# Mutating an antibody Fv against NrdH-redoxin

Target, NrdH-redoxin from Flavobacteriales bacterium: MERIIMYGTTWCGDCVRAKAVFDHYKIDYDFVNIEEDEMAAKKVMEINNGKRVVPTLIIGKVPYTNPSYSELQELIQPYISKED

Starting Fv, numbered sequentially along each chain: VH: QVQLTESGPGLVAPSQSLSITCTVSGFSLTEYVVHWVRQPPGKGLEWLVVIYPNGKAYYNSALKSRLSISKDNSKSQVFLKMNSLQTDDTAMYYCARLEEDGYWGQGTTLTVSS VL: DIELTQSPATLSVTPGDSVSLSCRASQSIDADLHWYQQKSHESPRLLIKYAELLNSGIPSRFSGSGSGTDFTLSINSVETEDFGMYFCQQLYSAPYTFGGGTKLEIK

The two are predicted to dock like this:
């Protein structure tokens, strides 16, 4: 499966939530800090109709903008190891 | 690694101001928020304020008129000020990075007494 | 402000008992509820994040459940080291309030 990409910041509460979920289930993902990457920030805005919304996740090549805790739990089910 | 350390005056007279410093290491104040929390002797935890990387702050509603927070990113320091101290401001004062693994300083005691 | 009401205020148990501690929010906070343990003369220690996610290094006898307004911290087979104070905190909306605490003490 393709790796999950998270565009976000280290301090955004919803980004911290997504990170906590990934780390708990030991899901590998790439974190891209948009405060340090102007091109990534532009990409986030392109995905979100000009809005700089974080977290923006790429899961299976599909963007998901700031999913709720329950939506995130559903999205990650294919990535969860049985040994969690 | 991640550490937070509070330092303050210890003893202050009523009506004076509190000024305490949180010195952090193992992370950058440009990337993480810092919270202040206090605990009166034998009592529960009271959240005071948070400062964000961009300098924006949010305050405890009951204490907002007496609190201010600032930081110096280059010195890795966060500064808490509280005006018009009363004896019921006597407490242990903590700074913390609550997000992720929950890192807390050891706290610094403030006693407000004549 | 979001109020968190913890109950009971004190819970007296014998080591080996299983217990549940309650935290109730005055409005929905989704799953943004976090549990801390505080022993005498120590800083708080994060146990559970986002209502149910066990923090790194915390024993598996601790678990959390709930969403919305009603949350529970469970300790399966209490050990002598578990006695102390337990606080919940919401990080859903500032001000990021704490509950009043539950004291877990030996019977």
């Amino acid at each position: 499966m393709e790796r999950i990409i998270m565009y976000g910041t280290t301090w955004c509460g919803d980004c911290v939530r997504a990170k906590a979920v990934f780390d708990h289930y030991k899901i590998d993902y790439d974190f891209v800090n948009i405060e340090e990457d102007e091109m990534a920030a532009k990409k986030v805005m392109e995905i979100n109709n000009g809005k700089r919304v974080v977290p923006t996740l790429i899961i299976g090549k599909v963007p998901y903008t700031n999913p709720s805790y329950s939506e995130l739990q559903e999205l990650i089910q294919p990535y969860i190891s049985k040994e969690d | 690694q991640v550490q937070l350390t509070e330092s303050g005056p210890g003893l202050v007279a009523p009506s004076q101001s509190l000024s305490i410093t949180c010195t952090v290491s193992g992370f950058s104040l440009t990337e993480y928020v810092v919270h202040w929390v206090r605990q009166p002797p034998g009592k529960g935890l009271e959240w005071l304020v948070v400062i964000y990387p961009n300098g924006k702050a949010y305050y405890n509603s009951a204490l907002k008129s007496r609190l201010s927070i600032s930081k110096d990113n280059s010195k890795s320091q966060v500064f808490l000020k509280m005006n018009s101290l009363q004896t019921d401001d006597t407490a242990m004062y903590y700074c913390a990075r609550l997000e992720e693994d929950g890192y807390w300083g050891q706290g610094t005691t403030l006693t407000v007494s004549s | 402000d979001i109020e968190l009401t913890q109950s009971p205020a004190t819970l007296s148990v014998t080591p080996g008992d299983s217990v549940s501690l309650s935290c109730r929010a005055s409005q929905s906070i989704d799953a943004d509820l976090h549990w801390y343990q505080q022993k005498s003369h120590e800083s708080p220690r994060l146990l559970i994040k986002y209502a149910e996610l066990l923090n790194s290094g915390i024993p598996s006898r601790f678990s959390g459940s709930g969403s919305g307004t009603d949350f529970t911290l469970s300790i399966n087979s209490v050990e002598t080291e578990d006695f102390g104070m337990y606080f919940c905190q919401q990080l859903y909306s500032a001000p990021y309030t704490f509950g009043g605490g539950t004291k877990l003490e030996i019977k």

Every structure and binding outcome here came from computation rather than experiment.

1. The first candidate changed VH tyrosine 32 to glutamine and VL aspartate 30 to methionine. Tyr32 had no stable target contact, while Asp30 formed a salt bridge with target Arg17. Swapped into the starting design, the mutations severely impaired predicted binding. No reliable pose emerged, possibly because the salt bridge mattered.

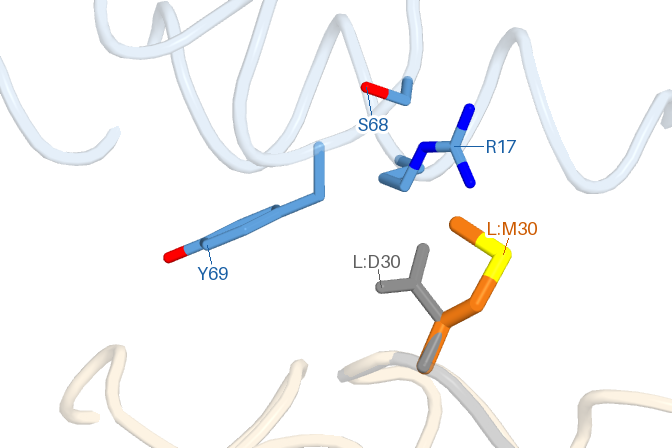
VL aspartate 30 to methionine, overlaid on the starting pose near target Arg17, with the old side chain gray, the new orange and target residues blue. In every panel, a dashed line is a polar contact in that particular model; a bond that most other predictions lack is treated as absent in the text.

2. VH tyrosine 52 to glutamate accompanied VH glutamate 100 to tyrosine. The old residues lay against target Trp11 and Lys19, respectively. Introduced into the binder, the pair gave a greatly improved predicted affinity, and this became the working design. VH Glu52 still touched Trp11, now joined by VH Val33. Tyr100 spanned target Val16, Lys19, Ala20 and Asp23, hydrogen-bonding to the last. A ring covering the helix, with a hydroxyl for its aspartate, plausibly explained the gain, though neither mutation was tested alone.

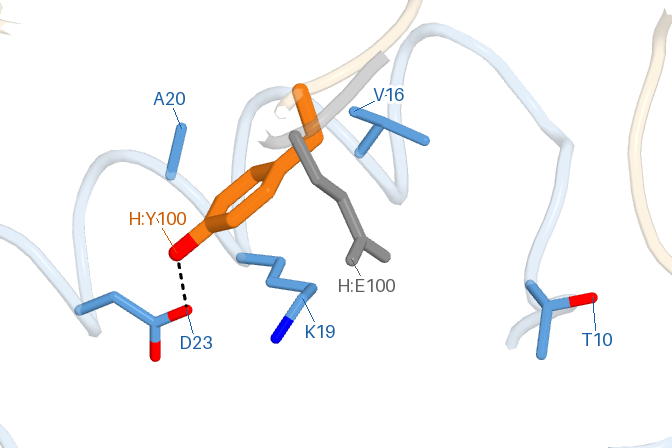
VH glutamate 100 to tyrosine, with target Val16, Lys19, Ala20 and Asp23.

3. Next came VH glutamate 31 to phenylalanine and VL glutamate 52 to isoleucine. Glu31 made a backbone hydrogen bond to target Thr10 and sat near the like-charged target Glu36; VL Glu52 touched and hydrogen-bonded to target Tyr69. The mutant was expected to bind less avidly than the working design. Phe31 kept the backbone bond and met Glu36, while Ile52 touched Tyr69 without a hydrogen bond, perhaps the costlier difference.

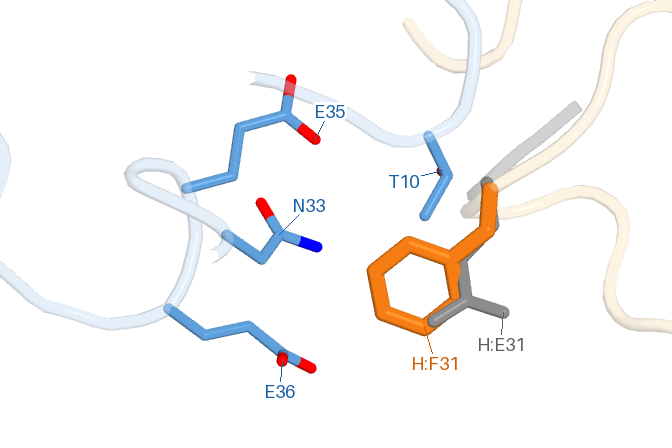
VH glutamate 31 to phenylalanine, with target Thr10 and Glu36.

4. This candidate combined VH asparagine 54 to serine with VL leucine 53 to tyrosine. Asn54 grazed target Trp11, and Leu53 rested on target Ala20, Val21 and His24. In the working design, the mutations sharply weakened modelled binding. Ser54 made no lasting contact, Tyr53 left Val21 and hydrogen-bonded to target Tyr69, and VL Asp30 lost its salt bridge. The larger ring may have fitted the leucine's site poorly and disturbed its neighbours.

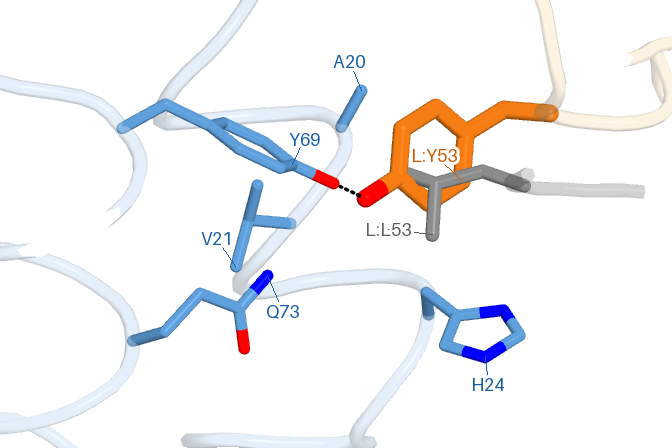
VL leucine 53 to tyrosine, with target Ala20, Val21, His24 and Tyr69.

5. VH tyrosine 100 to tryptophan and VL glutamate 52 to asparagine replaced the hydrogen-bond partners of target Asp23 and Tyr69. Together they gave a badly compromised predicted affinity. The complex could not be placed with confidence, so contacts offered no explanation.

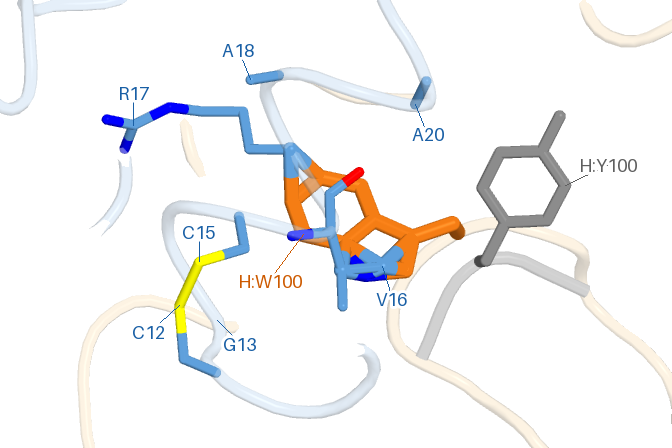
VH tyrosine 100 to tryptophan, with target Val16, Arg17 and Ala20.

6. VL alanine 31 to tyrosine was paired with VL tyrosine 50 to arginine. Ala31 touched target Tyr69; Tyr50 lay against target Arg17 and Ala20 and hydrogen-bonded to the Arg17 backbone. The mutant was expected to bind far less avidly than the working design. Its pose was uncertain, but repulsion between the arginines or crowding by Tyr31 could have contributed.

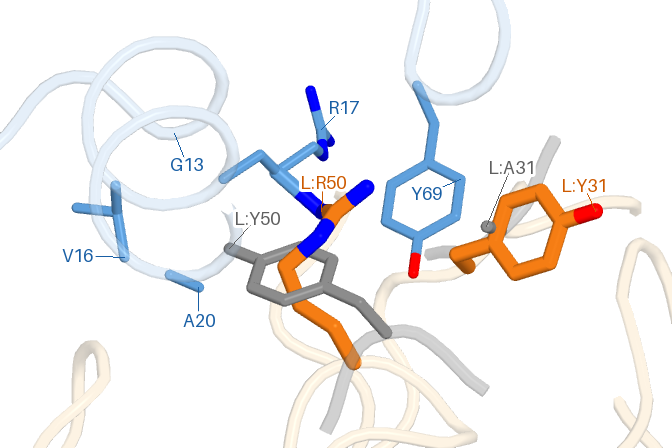
VL tyrosine 50 to arginine and alanine 31 to tyrosine, with target Arg17, Ala20 and Tyr69.

7. This candidate changed VH tyrosine 32 to tryptophan and VH valine 33 to tyrosine. Tyr32 brushed target Thr10 and Trp11, and Val33 packed against Trp11. Swapped into the working design, the mutations impaired predicted binding. Tyr33 still reached Trp11, but Trp32 found no stable partner. VH Glu31 lost its Thr10 bond and VH Glu99 left target Val16, suggesting that the added bulk displaced nearby loops.

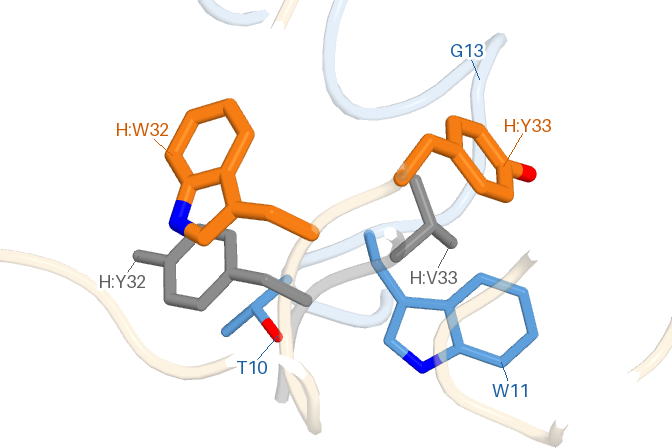
VH valine 33 to tyrosine and tyrosine 32 to tryptophan, with target Thr10 and Trp11.

8. VH glutamate 31 to phenylalanine came with VH tyrosine 100 to phenylalanine, at positions bonded to target Thr10 and Asp23. The resulting affinity was computed to be much lower. Phe31 retained the backbone bond and touched target Glu36. Phe100 contacted target Thr10, Val16 and Lys19 but lost Ala20 and Asp23. The hydroxyl had probably anchored the ring, although Phe31 may have shared the cost.

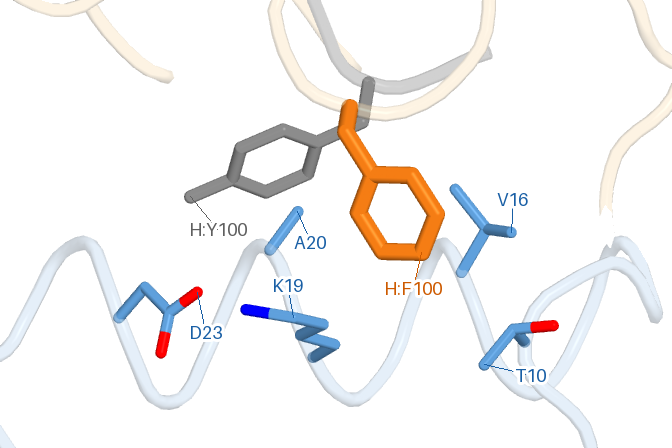
VH tyrosine 100 to phenylalanine, with target Val16, Lys19 and Asp23.

9. VH asparagine 54 to histidine accompanied VL glutamate 52 to aspartate. Asn54 scarcely reached target Trp11, while VL Glu52 touched and hydrogen-bonded to target Tyr69. The mutant was expected to bind more avidly than the working design, and replaced it. His54 hydrogen-bonded to target Glu35, and Asp52 kept the Tyr69 bond. VL Asp32 gained a salt bridge to target Arg17, though it neared the like-charged target Asp14, and VL Tyr50 lost its backbone bond. The new polar contacts apparently outweighed those costs.

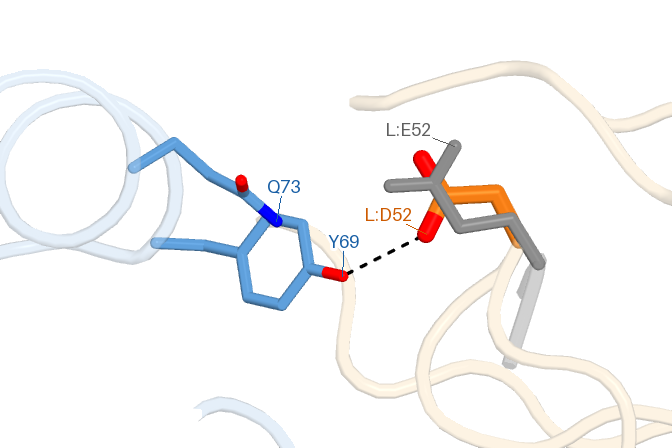
VL glutamate 52 to aspartate, with target Tyr69 and Gln73.

10. Next were VL tyrosine 50 to aspartate and VL aspartate 52 to glycine. Tyr50 covered target Arg17, Ala20 and Tyr69, and Asp52 bonded to Tyr69. Placed in the working design, the mutations greatly reduced predicted binding. In a different pose, Asp50 formed a salt bridge with Arg17 and touched Tyr69, while Gly52 held no contact. Charge pairing seemingly could not compensate for losing both the ring and the hydrogen bond.

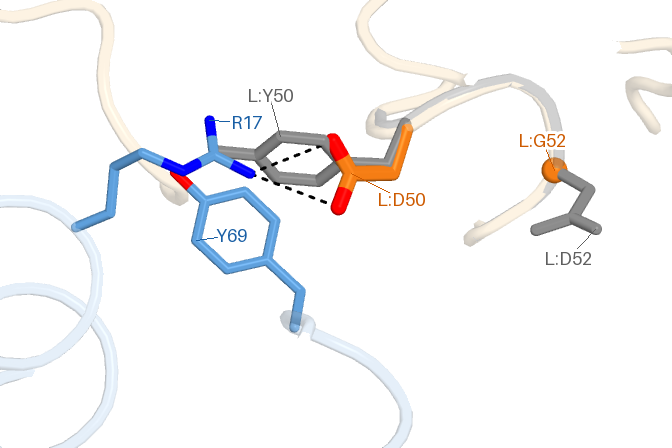
VL tyrosine 50 to aspartate and aspartate 52 to glycine near target Arg17 and Tyr69, with the earlier binder overlaid on the candidate's pose.

11. This candidate changed VH glutamate 31 to leucine and VH tyrosine 32 to isoleucine. Glu31 bonded to target Thr10 near target Glu36, and Tyr32 skimmed Thr10 and Trp11. Introduced together, they gave an improved predicted affinity and entered the working design. Leu31 kept the backbone bond and added packing against Thr10, while Ile32 only grazed Trp11. Relief of charge repulsion may have helped, although Phe31 had also removed that charge in candidates that fared worse, with different partner mutations.

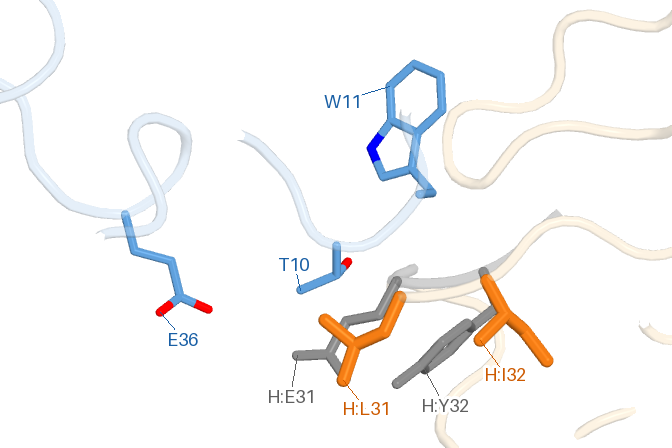
VH glutamate 31 to leucine and tyrosine 32 to isoleucine, with target Thr10, Trp11 and Glu36.

12. VH glutamate 52 to threonine was combined with VH tyrosine 100 to tryptophan. Glu52 touched target Trp11, and Tyr100 lay along the target helix from Val16 to Asp23. The mutant was expected to bind much less avidly than the working design. The pose shifted: Thr52 still met Trp11, but Trp100 held only Val16 and Lys19. Like phenylalanine, tryptophan seemed unable to reproduce tyrosine's bond to Asp23.

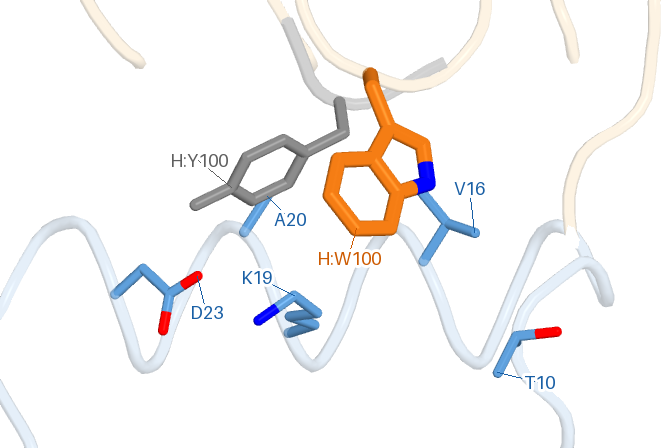
VH tyrosine 100 to tryptophan, with target Val16, Lys19 and Asp23.

13. VH proline 53 to phenylalanine came with VL tyrosine 50 to arginine. Pro53 rested on target Trp11, and Tyr50 on target Arg17, Ala20 and Tyr69. Swapped into the working design, the pair severely impaired modelled binding. No dependable pose was found, leaving altered loop shape and charge repulsion as conjectures.

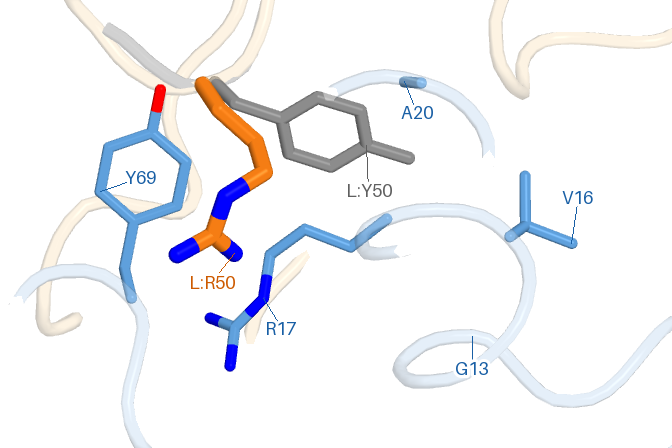
VL tyrosine 50 to arginine, overlaid on the earlier pose near target Arg17, Ala20 and Tyr69.

14. This candidate carried VH leucine 31 to alanine and VL leucine 54 to isoleucine. Leu31 packed against and bonded to target Thr10; Leu54 brushed target His24. The predicted affinity was roughly conserved, and the working design stayed unchanged. Ile54 still brushed His24, and Ala31 kept only the backbone bond, suggesting that packing by Leu31 added little.

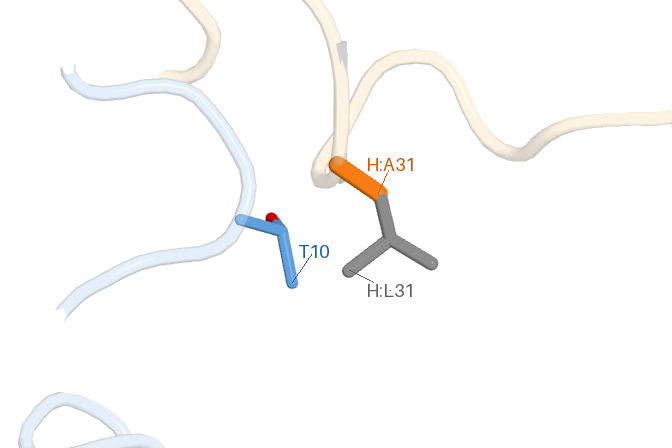
VH leucine 31 to alanine, with target Thr10.

15. VL tyrosine 50 to phenylalanine accompanied VL aspartate 52 to serine. Tyr50 contacted target Arg17, Ala20 and Tyr69, and Asp52 touched and bonded to Tyr69. The mutant was expected to bind less avidly than the working design. Phe50 exchanged Tyr69 for target Val16, Ser52 hardly reached Tyr69, and VL Asp32 lost its salt bridge. A looser hold on Tyr69 and Arg17 was the likely cause.

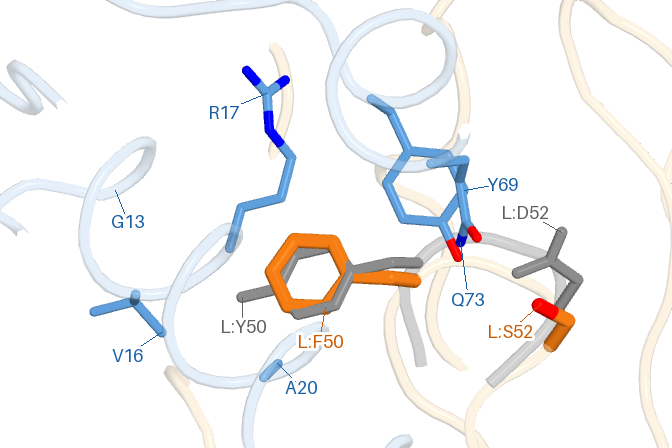
VL tyrosine 50 to phenylalanine and aspartate 52 to serine, with target Val16, Arg17 and Tyr69.

16. VH leucine 31 to aspartate was paired with VL tyrosine 50 to arginine. Leu31 engaged target Thr10, and Tyr50 target Arg17, Ala20 and Tyr69. In the working design, the mutations sharply weakened predicted binding. The pose was unresolved, but each may have brought like charges together, at target Glu36 and Arg17 respectively.

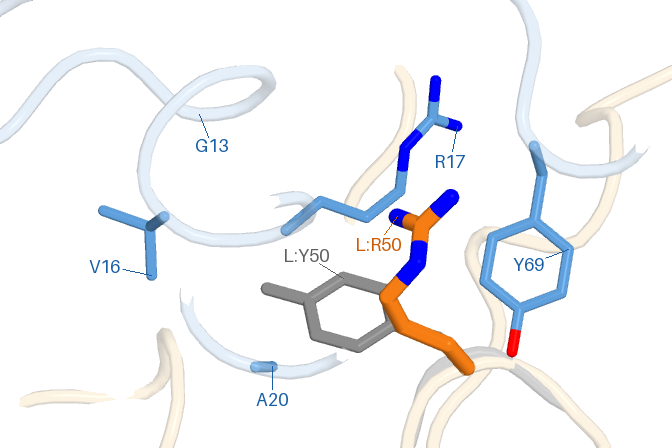
VL tyrosine 50 to arginine, superimposed on the earlier pose beside target Arg17, Ala20 and Tyr69.

The best design was candidate 11, which had a confidently modelled interface and far better predicted binding than the start. Its new residues were VH Leu31, Ile32, Glu52, His54 and Tyr100, and VL Asp52.

Final Fv: VH: QVQLTESGPGLVAPSQSLSITCTVSGFSLTLIVVHWVRQPPGKGLEWLVVIEPHGKAYYNSALKSRLSISKDNSKSQVFLKMNSLQTDDTAMYYCARLEYDGYWGQGTTLTVSS VL: DIELTQSPATLSVTPGDSVSLSCRASQSIDADLHWYQQKSHESPRLLIKYADLLNSGIPSRFSGSGSGTDFTLSINSVETEDFGMYFCQQLYSAPYTFGGGTKLEIK

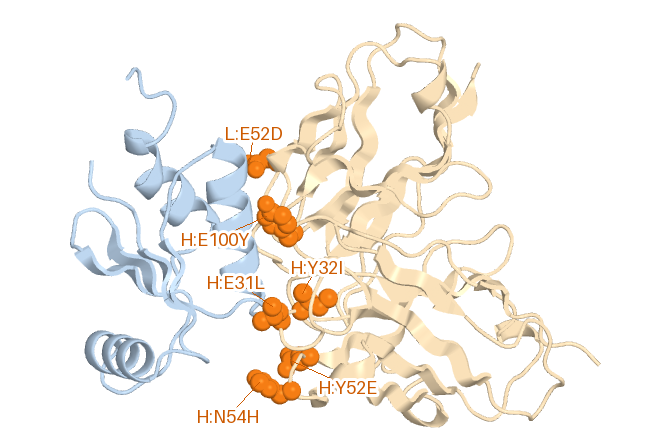
The whole final complex, with the target pale blue, the binder pale orange and side chains differing from the start as orange spheres.

On the target's helices, the predictions favored tyrosine at VH 100, covering Val16, Lys19 and Ala20 and bonding to Asp23. They also favored VL Tyr50 against target Arg17, Ala20 and Tyr69, aspartates at VL 30 and 32 for Arg17, an acidic hydrogen-bond acceptor at VL 52 for Tyr69, and leucine at VL 53 for Ala20, Val21 and His24. At the target's loops, they favored an aliphatic residue at VH 31 with its backbone bonded to Thr10, compact VH Val33 and Pro53 alongside VH Glu52 against Trp11, and VH His54 for Glu35.

They disfavored other aromatics at VH 100, either charge at VL 50, loss of the Arg17 salt bridges or the Tyr69 hydrogen bond, and large rings at VH 33, VH 53, VL 31 or VL 53. Because every candidate carried two mutations, each single-position preference remained an inference.